Interviewer: What surface does this minibinder cover?

Designer: A mostly helical face of a TIGR02444 family protein from an endosymbiont of Galathealinum brachiosum, where aromatic side chains lie alongside many charged ones. All structures and outcomes here are computed, not measured.

Interviewer: The target sequence is: MNRNLRLLFMDFPNSEFWNYSAQIWSLPEVETLCLNLQNNHAINVNILLYCYWIGAKKCILNEDDIQILLDTAQPWQTIIAPLRDSRKMMQQHLVAMPANMRKQTVFNINEMEINAEHMTQIALEKALNLENITPYKNHNDIECSFNNVKIYLDSLENETTIDEITRQIIELHMAIFQDKEAVQVATMSCI

The 64-residue starting design is: MDEETLYEIFKQLFEIYIDREDEGEPLSKEIIEEELRKLGLTPEEIKTVLPYFFFRLFPRDYFS

This is the structural model for those sequences.
């Protein structure tokens, strides 16, 4: 049996953030909404999920926290982007390759790509001391998550369509928390 | 189920995904569940692994 294959798939340390992310990602519409935000508005999905993860802990992020997360994620994004482009080219048959070799190569690039995403989440999880993140104990997780996403969005100076991004975030909030009324109440001051 | 078995199941699922994409057929969470059932997973096993398999398959299908 190939030892490196086993290590590639199952060697990552247990990560609360990764497990949270997988559960959230499995909810209806969440994948689609997150990818739309990423593709159309350059939102880093791992930082977005981190905002929700900290909100689930009823904690809030500040501007300095967000800057640390941005700096932490940036090197991994420079690794992920070329892997993603290479995988897409081979999936689209843009290069000549025997069919079995193409499928194996696409699988191998996919594994490298998702392992880099996993490392991004591990790096983000270690980037802040969770004991020092501000509790927001008089607010629920929906309110905390919205606060955290909003401060992340405010840090993105190169996006000019804030109303459209906010509408998509509210839809994402509804998909994640599955409580339309509670989300509407929690986000009312921003609509 | 041990990690080696899970990895082989994921690899088989990924080949199905590529074959379907080559034929222009969409892959959805419901189709993944059906394929896992065909591969012999119980409903409880599917509930456990589906979030992780879905997370590993789908973040990458977008135009940059």
């Amino acid at each position: 049996m190939n030892r490196n294959l086993r290590l590639l798939f199952m060697d990552f340390p247990n990560s609360e953030f990764w497990n949270y992310s997988a559960q959230i990602w499995s909810l209806p519409e969440v994948e689609t909404l997150c990818l739309n935000l990423q593709n159309n508005h350059a939102i880093n999905v791992n930082i977005l999920l981190y905002c929700y993860w900290i909100g689930a802990k009823k904690c809030i992020l500040n501007e300095d926290d967000i800057q640390i997360l941005l700096d932490t994620a940036q090197p991994w994004q420079t690794i992920i982007a070329p892997l993603r482009d290479s995988r897409k080219m081979m999936q689209q048959h843009l290069v000549a390759m025997p069919a079995n070799m193409r499928k194996q190569t696409v699988f191998n690039i996919n594994e490298m790509e998702i392992n880099a995403e996993h490392m991004t989440q591990i790096a983000l999880e270690k980037a802040l001391n969770l004991e020092n993140i501000t509790p927001y104990k008089n607010h629920n997780d929906i309110e905390c998550s919205f606060n955290n996403v909003k401060i992340y969005l405010d840090s993105l100076e190169n996006e000019t369509t804030i109303d459209e991004i906010t509408r998509q975030i509210i839809e994402l909030h509804m998909a994640i928390f599955q409580d339309k009324e509670a989300v509407q109440v929690a986000t009312m001051s921003c609509i | 189920m041990d990690e080696e078995t899970l990895y082989e199941i994921f690899k088989q699922l990924f080949e199905i995904y590529i074959d379907r994409e080559d034929e222009g057929e969409p892959l959805s969470k419901e189709i993944i569940e059906e394929e896992l059932r065909k591969l012999g997973l119980t409903p409880e096993e599917i509930k456990t692994v589906l979030p992780y398999f879905f997370f590993r398959l789908f973040p990458r299908d977008y135009f940059s």

How do they meet?

Designer: The binder's first helix gathers Tyr7, Phe10, Lys11 and Phe14 around target Phe107, then reaches target Gln91, Arg102 and Lys103. Its third helix covers target Trp18 and Trp25, and its closing loop lies by target Arg84 and Arg87.

Interviewer: The first trial is E4F/K11I. What happens?

Designer: Predicted affinity decreases. In the first helix, Phe4 rests against target Asn2, where Glu4 grazed target Arg6, and Ile11 keeps the lysine's contact with target Phe107. Added hydrophobicity brings no benefit, though neither mutation can be blamed alone. The starting design remains the current lead.

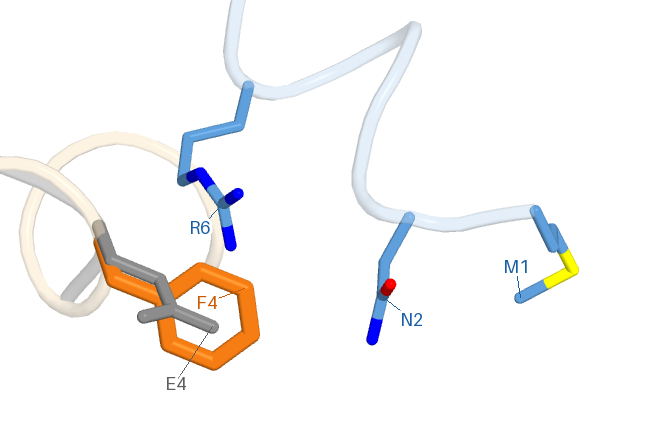
E4F near target Met1, Asn2 and Arg6, with the old side chain gray, the new one orange and target residues blue. Each close-up shows one of several predicted models, with close polar atoms joined by dashes; the discussion ignores those that don't recur across predictions.

Interviewer: And E15I?

Designer: The modelled interface is about as good as before. Glu15, in the first helix, has no stable partner, while isoleucine leans on target Lys103. An extra contact need not be an improvement, and the mutation is not kept.

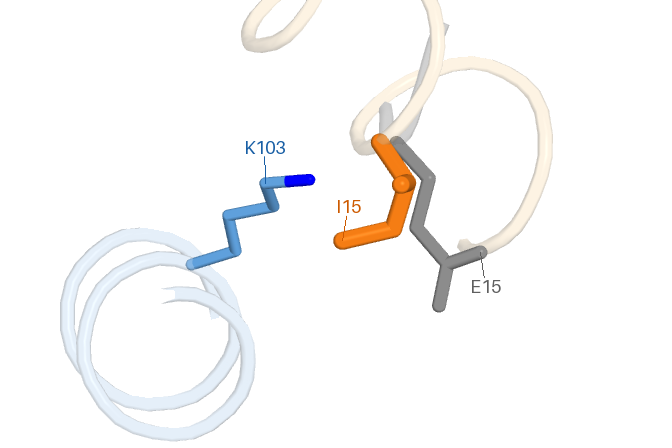
E15I beside target Lys103.

Interviewer: What about I18F, one turn along?

Designer: It gives a predicted loss. Ile18 sits against target Gln91 and Lys103; phenylalanine meets target Arg102, Lys103 and Val106. Meanwhile binder Glu21 loses its hydrogen bond to Gln91, and binder Asp22 its salt bridge to Arg102. The larger ring may displace its polar neighbours.

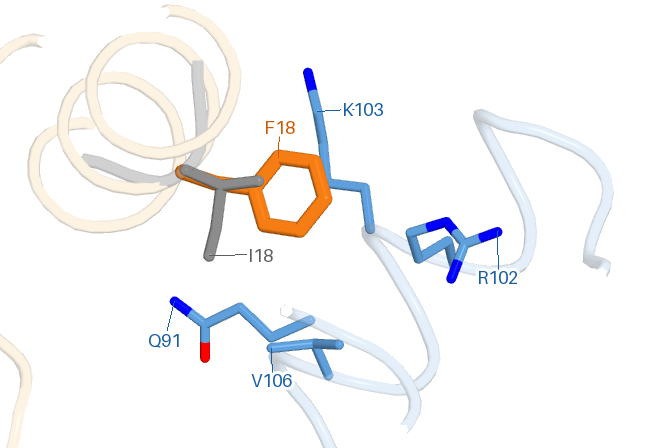
I18F among target Gln91, Arg102, Lys103 and Val106.

Interviewer: How does I18F/R60S fare?

Designer: Predicted affinity decreases sharply. In the current lead, loop residue Arg60 lies against target Arg87, despite their like charges, and hydrogen-bonds to target Asn110. The mutant cannot be placed reliably on the target, so there are no new contacts to interpret.

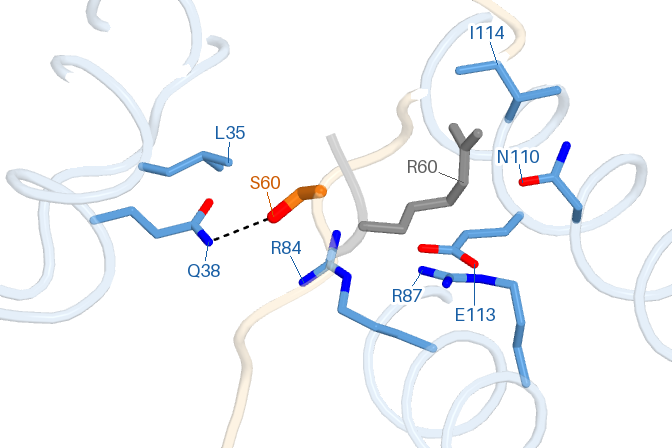
R60S with target Arg84, Arg87 and Asn110.

Interviewer: What does P59F do in that loop?

Designer: Predicted affinity hardly moves. Proline only brushes target Ile114, whereas phenylalanine reaches a largely hydrophobic patch including target Trp18, Trp25, Val45 and Leu49. Binder Pro51 and Tyr52 lose contact with target Ala22 and Trp18 respectively, which may offset the new packing. Proline stays.

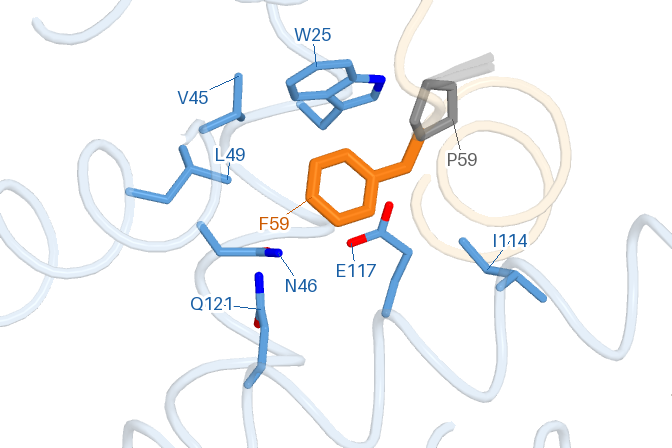
P59F among target Trp25, Val45, Leu49 and Ile114.

Interviewer: And the trial of Y17H/R60S?

Designer: The modelled interface deteriorates. In the first helix, Tyr17 hydrogen-bonds to target Gln91, which the shorter histidine scarcely reaches. Ser60 trades the arginine's contacts for a hydrogen bond to target Gln38 and a backbone hydrogen bond with target Arg84. The lost Gln91 bond is a plausible cause, but it is not isolated.

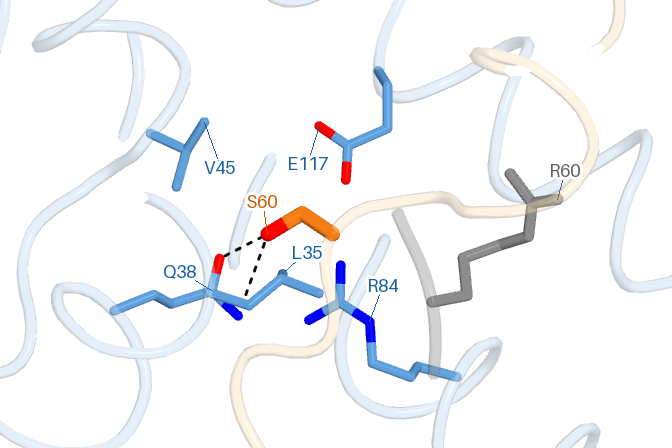
R60S near target Gln38 and Arg84, with the old binder laid onto the new pose.

Interviewer: What comes of D22L/R60A?

Designer: A predicted loss. Leu22, in the first helix, still touches target His93, but cannot reproduce the aspartate's hydrogen bond to it or the salt bridge with target Arg102. Ala60 holds target Asn110 only through a backbone bond. This basic patch probably suits an acid at 22, although both mutations could contribute.

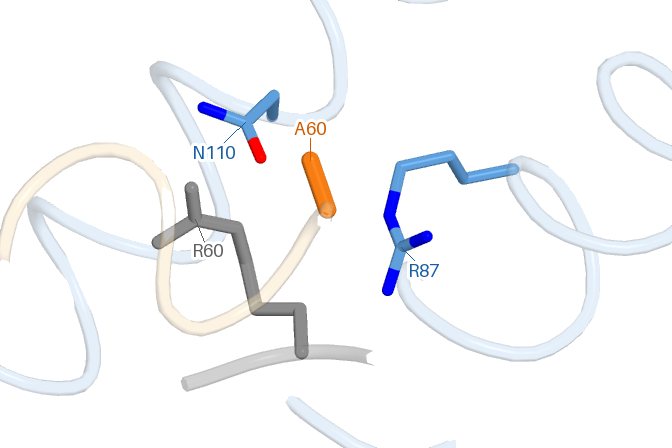
R60A near target Arg87 and Asn110, with the old binder superimposed on the new pose.

Interviewer: Next is R60E/F63D.

Designer: The modelled interface deteriorates badly. Glu60 replaces a like-charge pairing with a salt bridge to target Arg84, which looks attractive, while Asp63 gives up the phenylalanine's faint contact with target Lys88. These loop contacts do not explain so large a loss.

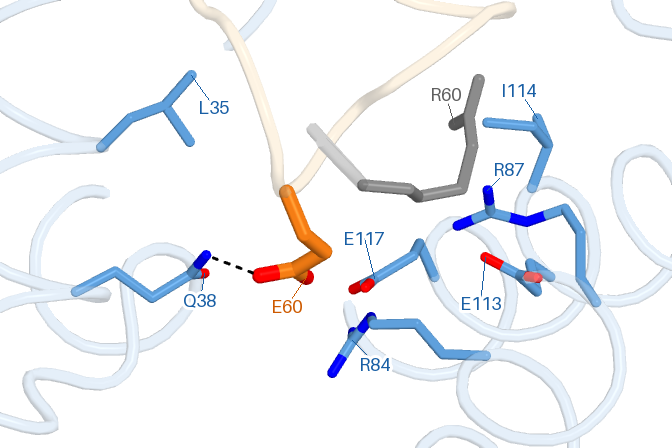
R60E with target Arg84, Arg87, Glu113 and Glu117.

Interviewer: How about F53I/F58I?

Designer: There is no clear predicted gain or loss, and neither is kept. Position 53, in the third helix, goes from no lasting contact to grazing target Leu8. Loop position 58 skims target Glu31 with either side chain. Both seem peripheral enough to tolerate a smaller hydrophobic residue.

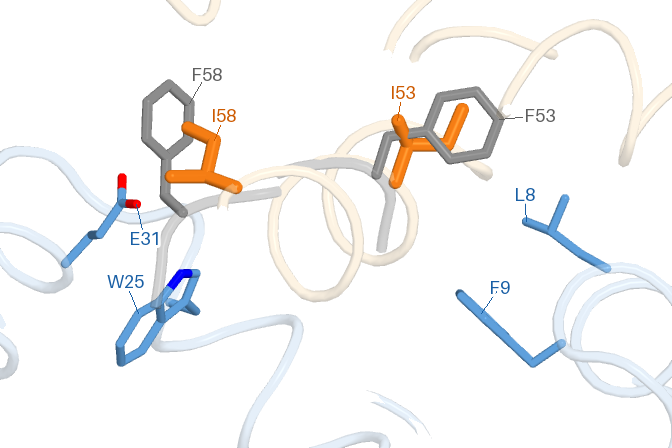
F53I/F58I with target Leu8, Phe9, Trp25 and Glu31.

Interviewer: And R60S/Y62I?

Designer: Predicted affinity stays roughly level, so the current lead stands. Ser60 only brushes target Arg87, and Ile62 abandons the tyrosine's contacts with target Leu35, Asn39, Arg84 and Lys88. These loop contacts appear dispensable, which cautions against blaming the earlier losses simply on removing Arg60.

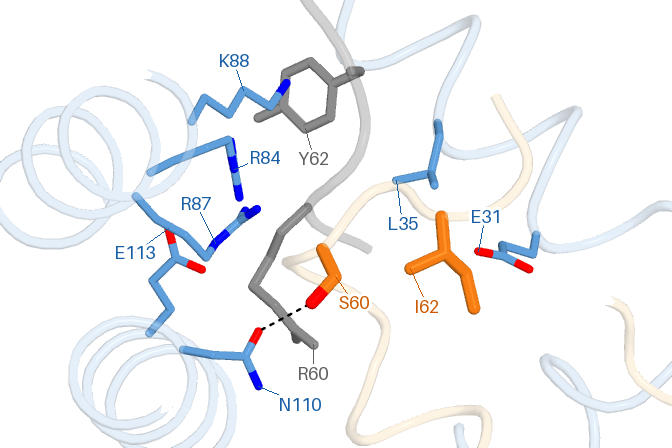
R60S/Y62I near target Leu35, Arg84, Arg87 and Lys88.

Interviewer: What happens with L57V?

Designer: The modelled interface improves, and this becomes the current lead. Leu57, at the end of the third helix, has no steady partner; Val57 makes a backbone hydrogen bond with target Asn110. Binder Phe54 gains one with target Trp25, and binder Tyr7 reaches target Leu8, though some other packing disappears. Since the new bonds involve backbone, the smaller side chain may help by letting the helix settle differently.

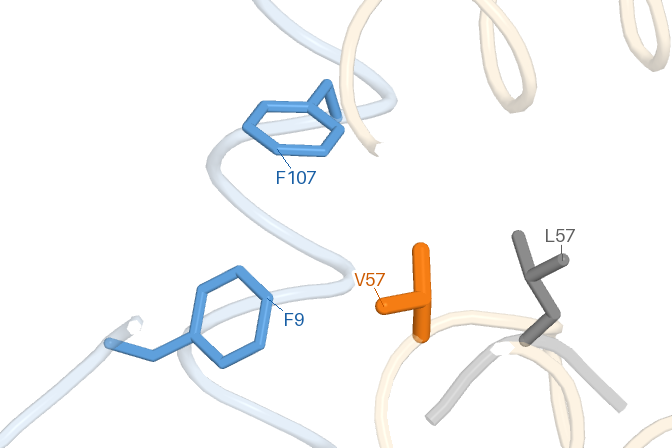
L57V with target Phe9 and Phe107.

Interviewer: On that background, what does Y7E/F55I do?

Designer: Predicted affinity decreases. Tyr7 lies against target Leu8 and Phe107, whereas Glu7 puts a negative charge near target Glu111. In the third helix, Ile55 retains the phenylalanine's contacts with target Trp18, Ala22 and Trp25 but loses Ser21, and the binder shifts. Repulsion and reduced aromatic packing could both matter.

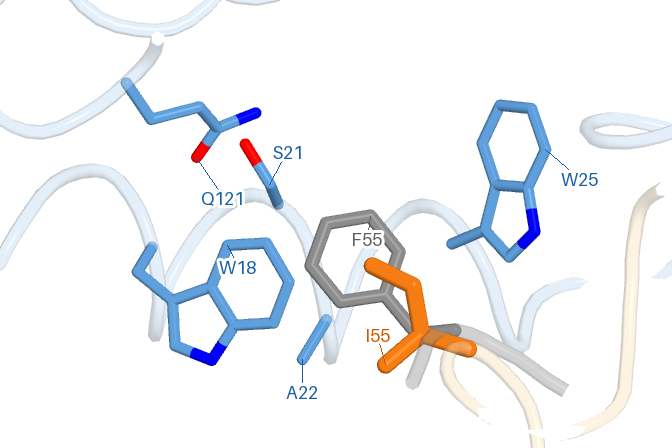
F55I against target Trp18, Ser21, Ala22 and Trp25.

Interviewer: And T48E/Y52E?

Designer: This pair brings a predicted gain and joins L57V in the current lead. Neither third-helix glutamate has a stable target contact, and Tyr52's packing against target Trp18 is gone. Binder Glu3 picks up target Phe9, but the contacts do not really explain the gain, and neither mutation can take sole credit.

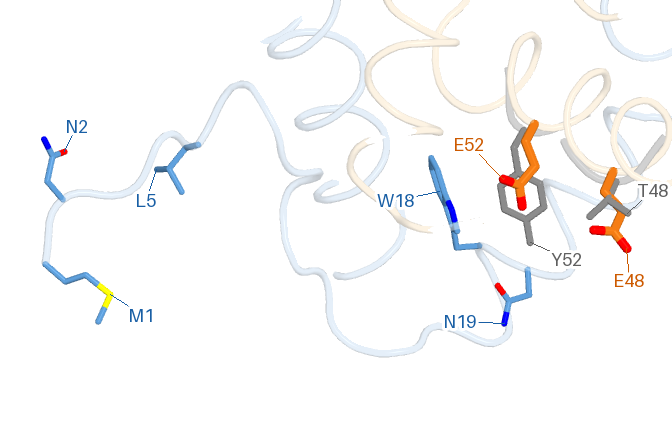
T48E/Y52E with target Leu5, Trp18 and Asn19.

Interviewer: How does V49N/F58R compare?

Designer: It produces a predicted loss. Position 49, in the third helix, stays out of contact, while Arg58 turns a light touch on target Glu31 into a salt bridge. However, binder Glu3 and Leu6 leave target Phe9, and binder Tyr7 leaves target Leu8. That packing may be worth more than the new charge pair.

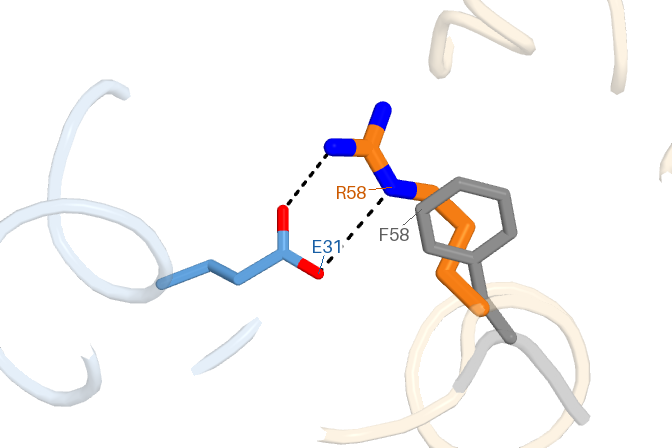
F58R beside target Glu31.

Interviewer: What about Y17H/I18F?

Designer: The predicted loss is large. His17 lacks the tyrosine's hydrogen bond to target Gln91, and Phe18 exchanges target Gln91 and Val106 for Arg102, keeping Lys103. The binder shifts, and its first helix sheds contacts with target Leu8 and Phe9. This fits the earlier suggestion that Tyr17 and Ile18 help seat that helix.

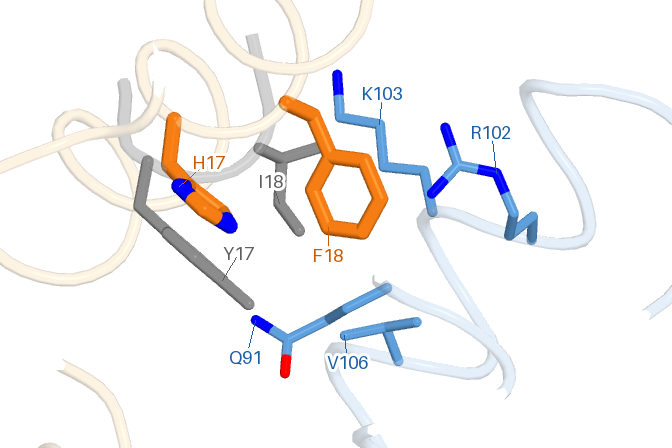
Y17H/I18F near target Gln91, Arg102, Lys103 and Val106, with the old binder laid onto the new pose.

Interviewer: And L6F?

Designer: Predicted affinity decreases steeply. Leu6, early in the first helix, nestles against target Phe9, but phenylalanine finds no steady partner. Binder Ile18 also loses target Gln91, and binder Phe54 its backbone bond with target Trp25. The ring may fit poorly enough to disturb distant contacts.

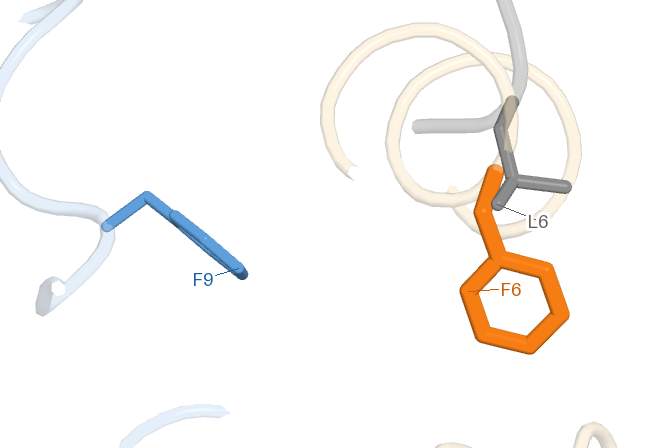
L6F beside target Phe9.

Interviewer: Which design comes out best overall?

Designer: The one carrying T48E/Y52E/L57V, whose modelled interface improves on the start and is predicted with confidence: MDEETLYEIFKQLFEIYIDREDEGEPLSKEIIEEELRKLGLTPEEIKEVLPEFFFRVFPRDYFS

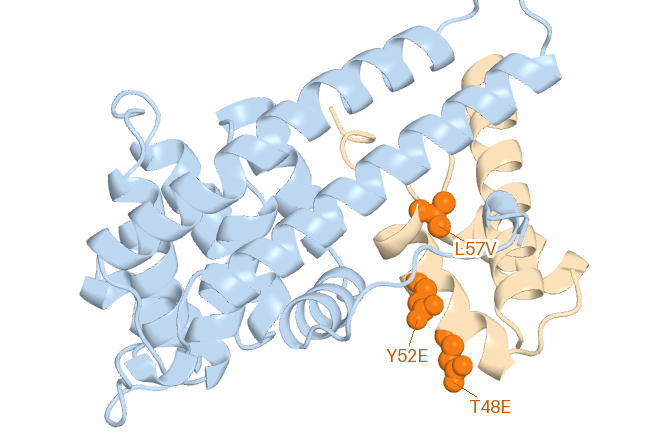
The whole final complex, with the target pale blue, the binder pale orange and the side chains of T48E/Y52E/L57V as orange spheres.

Interviewer: So what does this target want from a binder?

Designer: The predictions favor a first helix with hydrophobic side chains at one end: Leu6, Tyr7 and Phe10 against target Phe9, and Tyr7 and Phe14 against target Phe107. Farther along, they favor Tyr17 hydrogen-bonding to target Gln91, a compact Ile18 beside it, and acidic Asp19 and Asp22 facing target Lys103 and Arg102. In the third helix, the preferred design has aromatic Phe55 against target Trp18 and Trp25, valine at 57, and glutamates together at 48 and 52.

They argue against phenylalanine at binder positions 6 and 18. Less certainly, because those mutations come paired, they disfavor histidine at 17, an acid at 7 and leucine at 22. The closing loop tolerates some substitutions, but no trial that adds packing or a salt bridge by mutating it yields a predicted gain.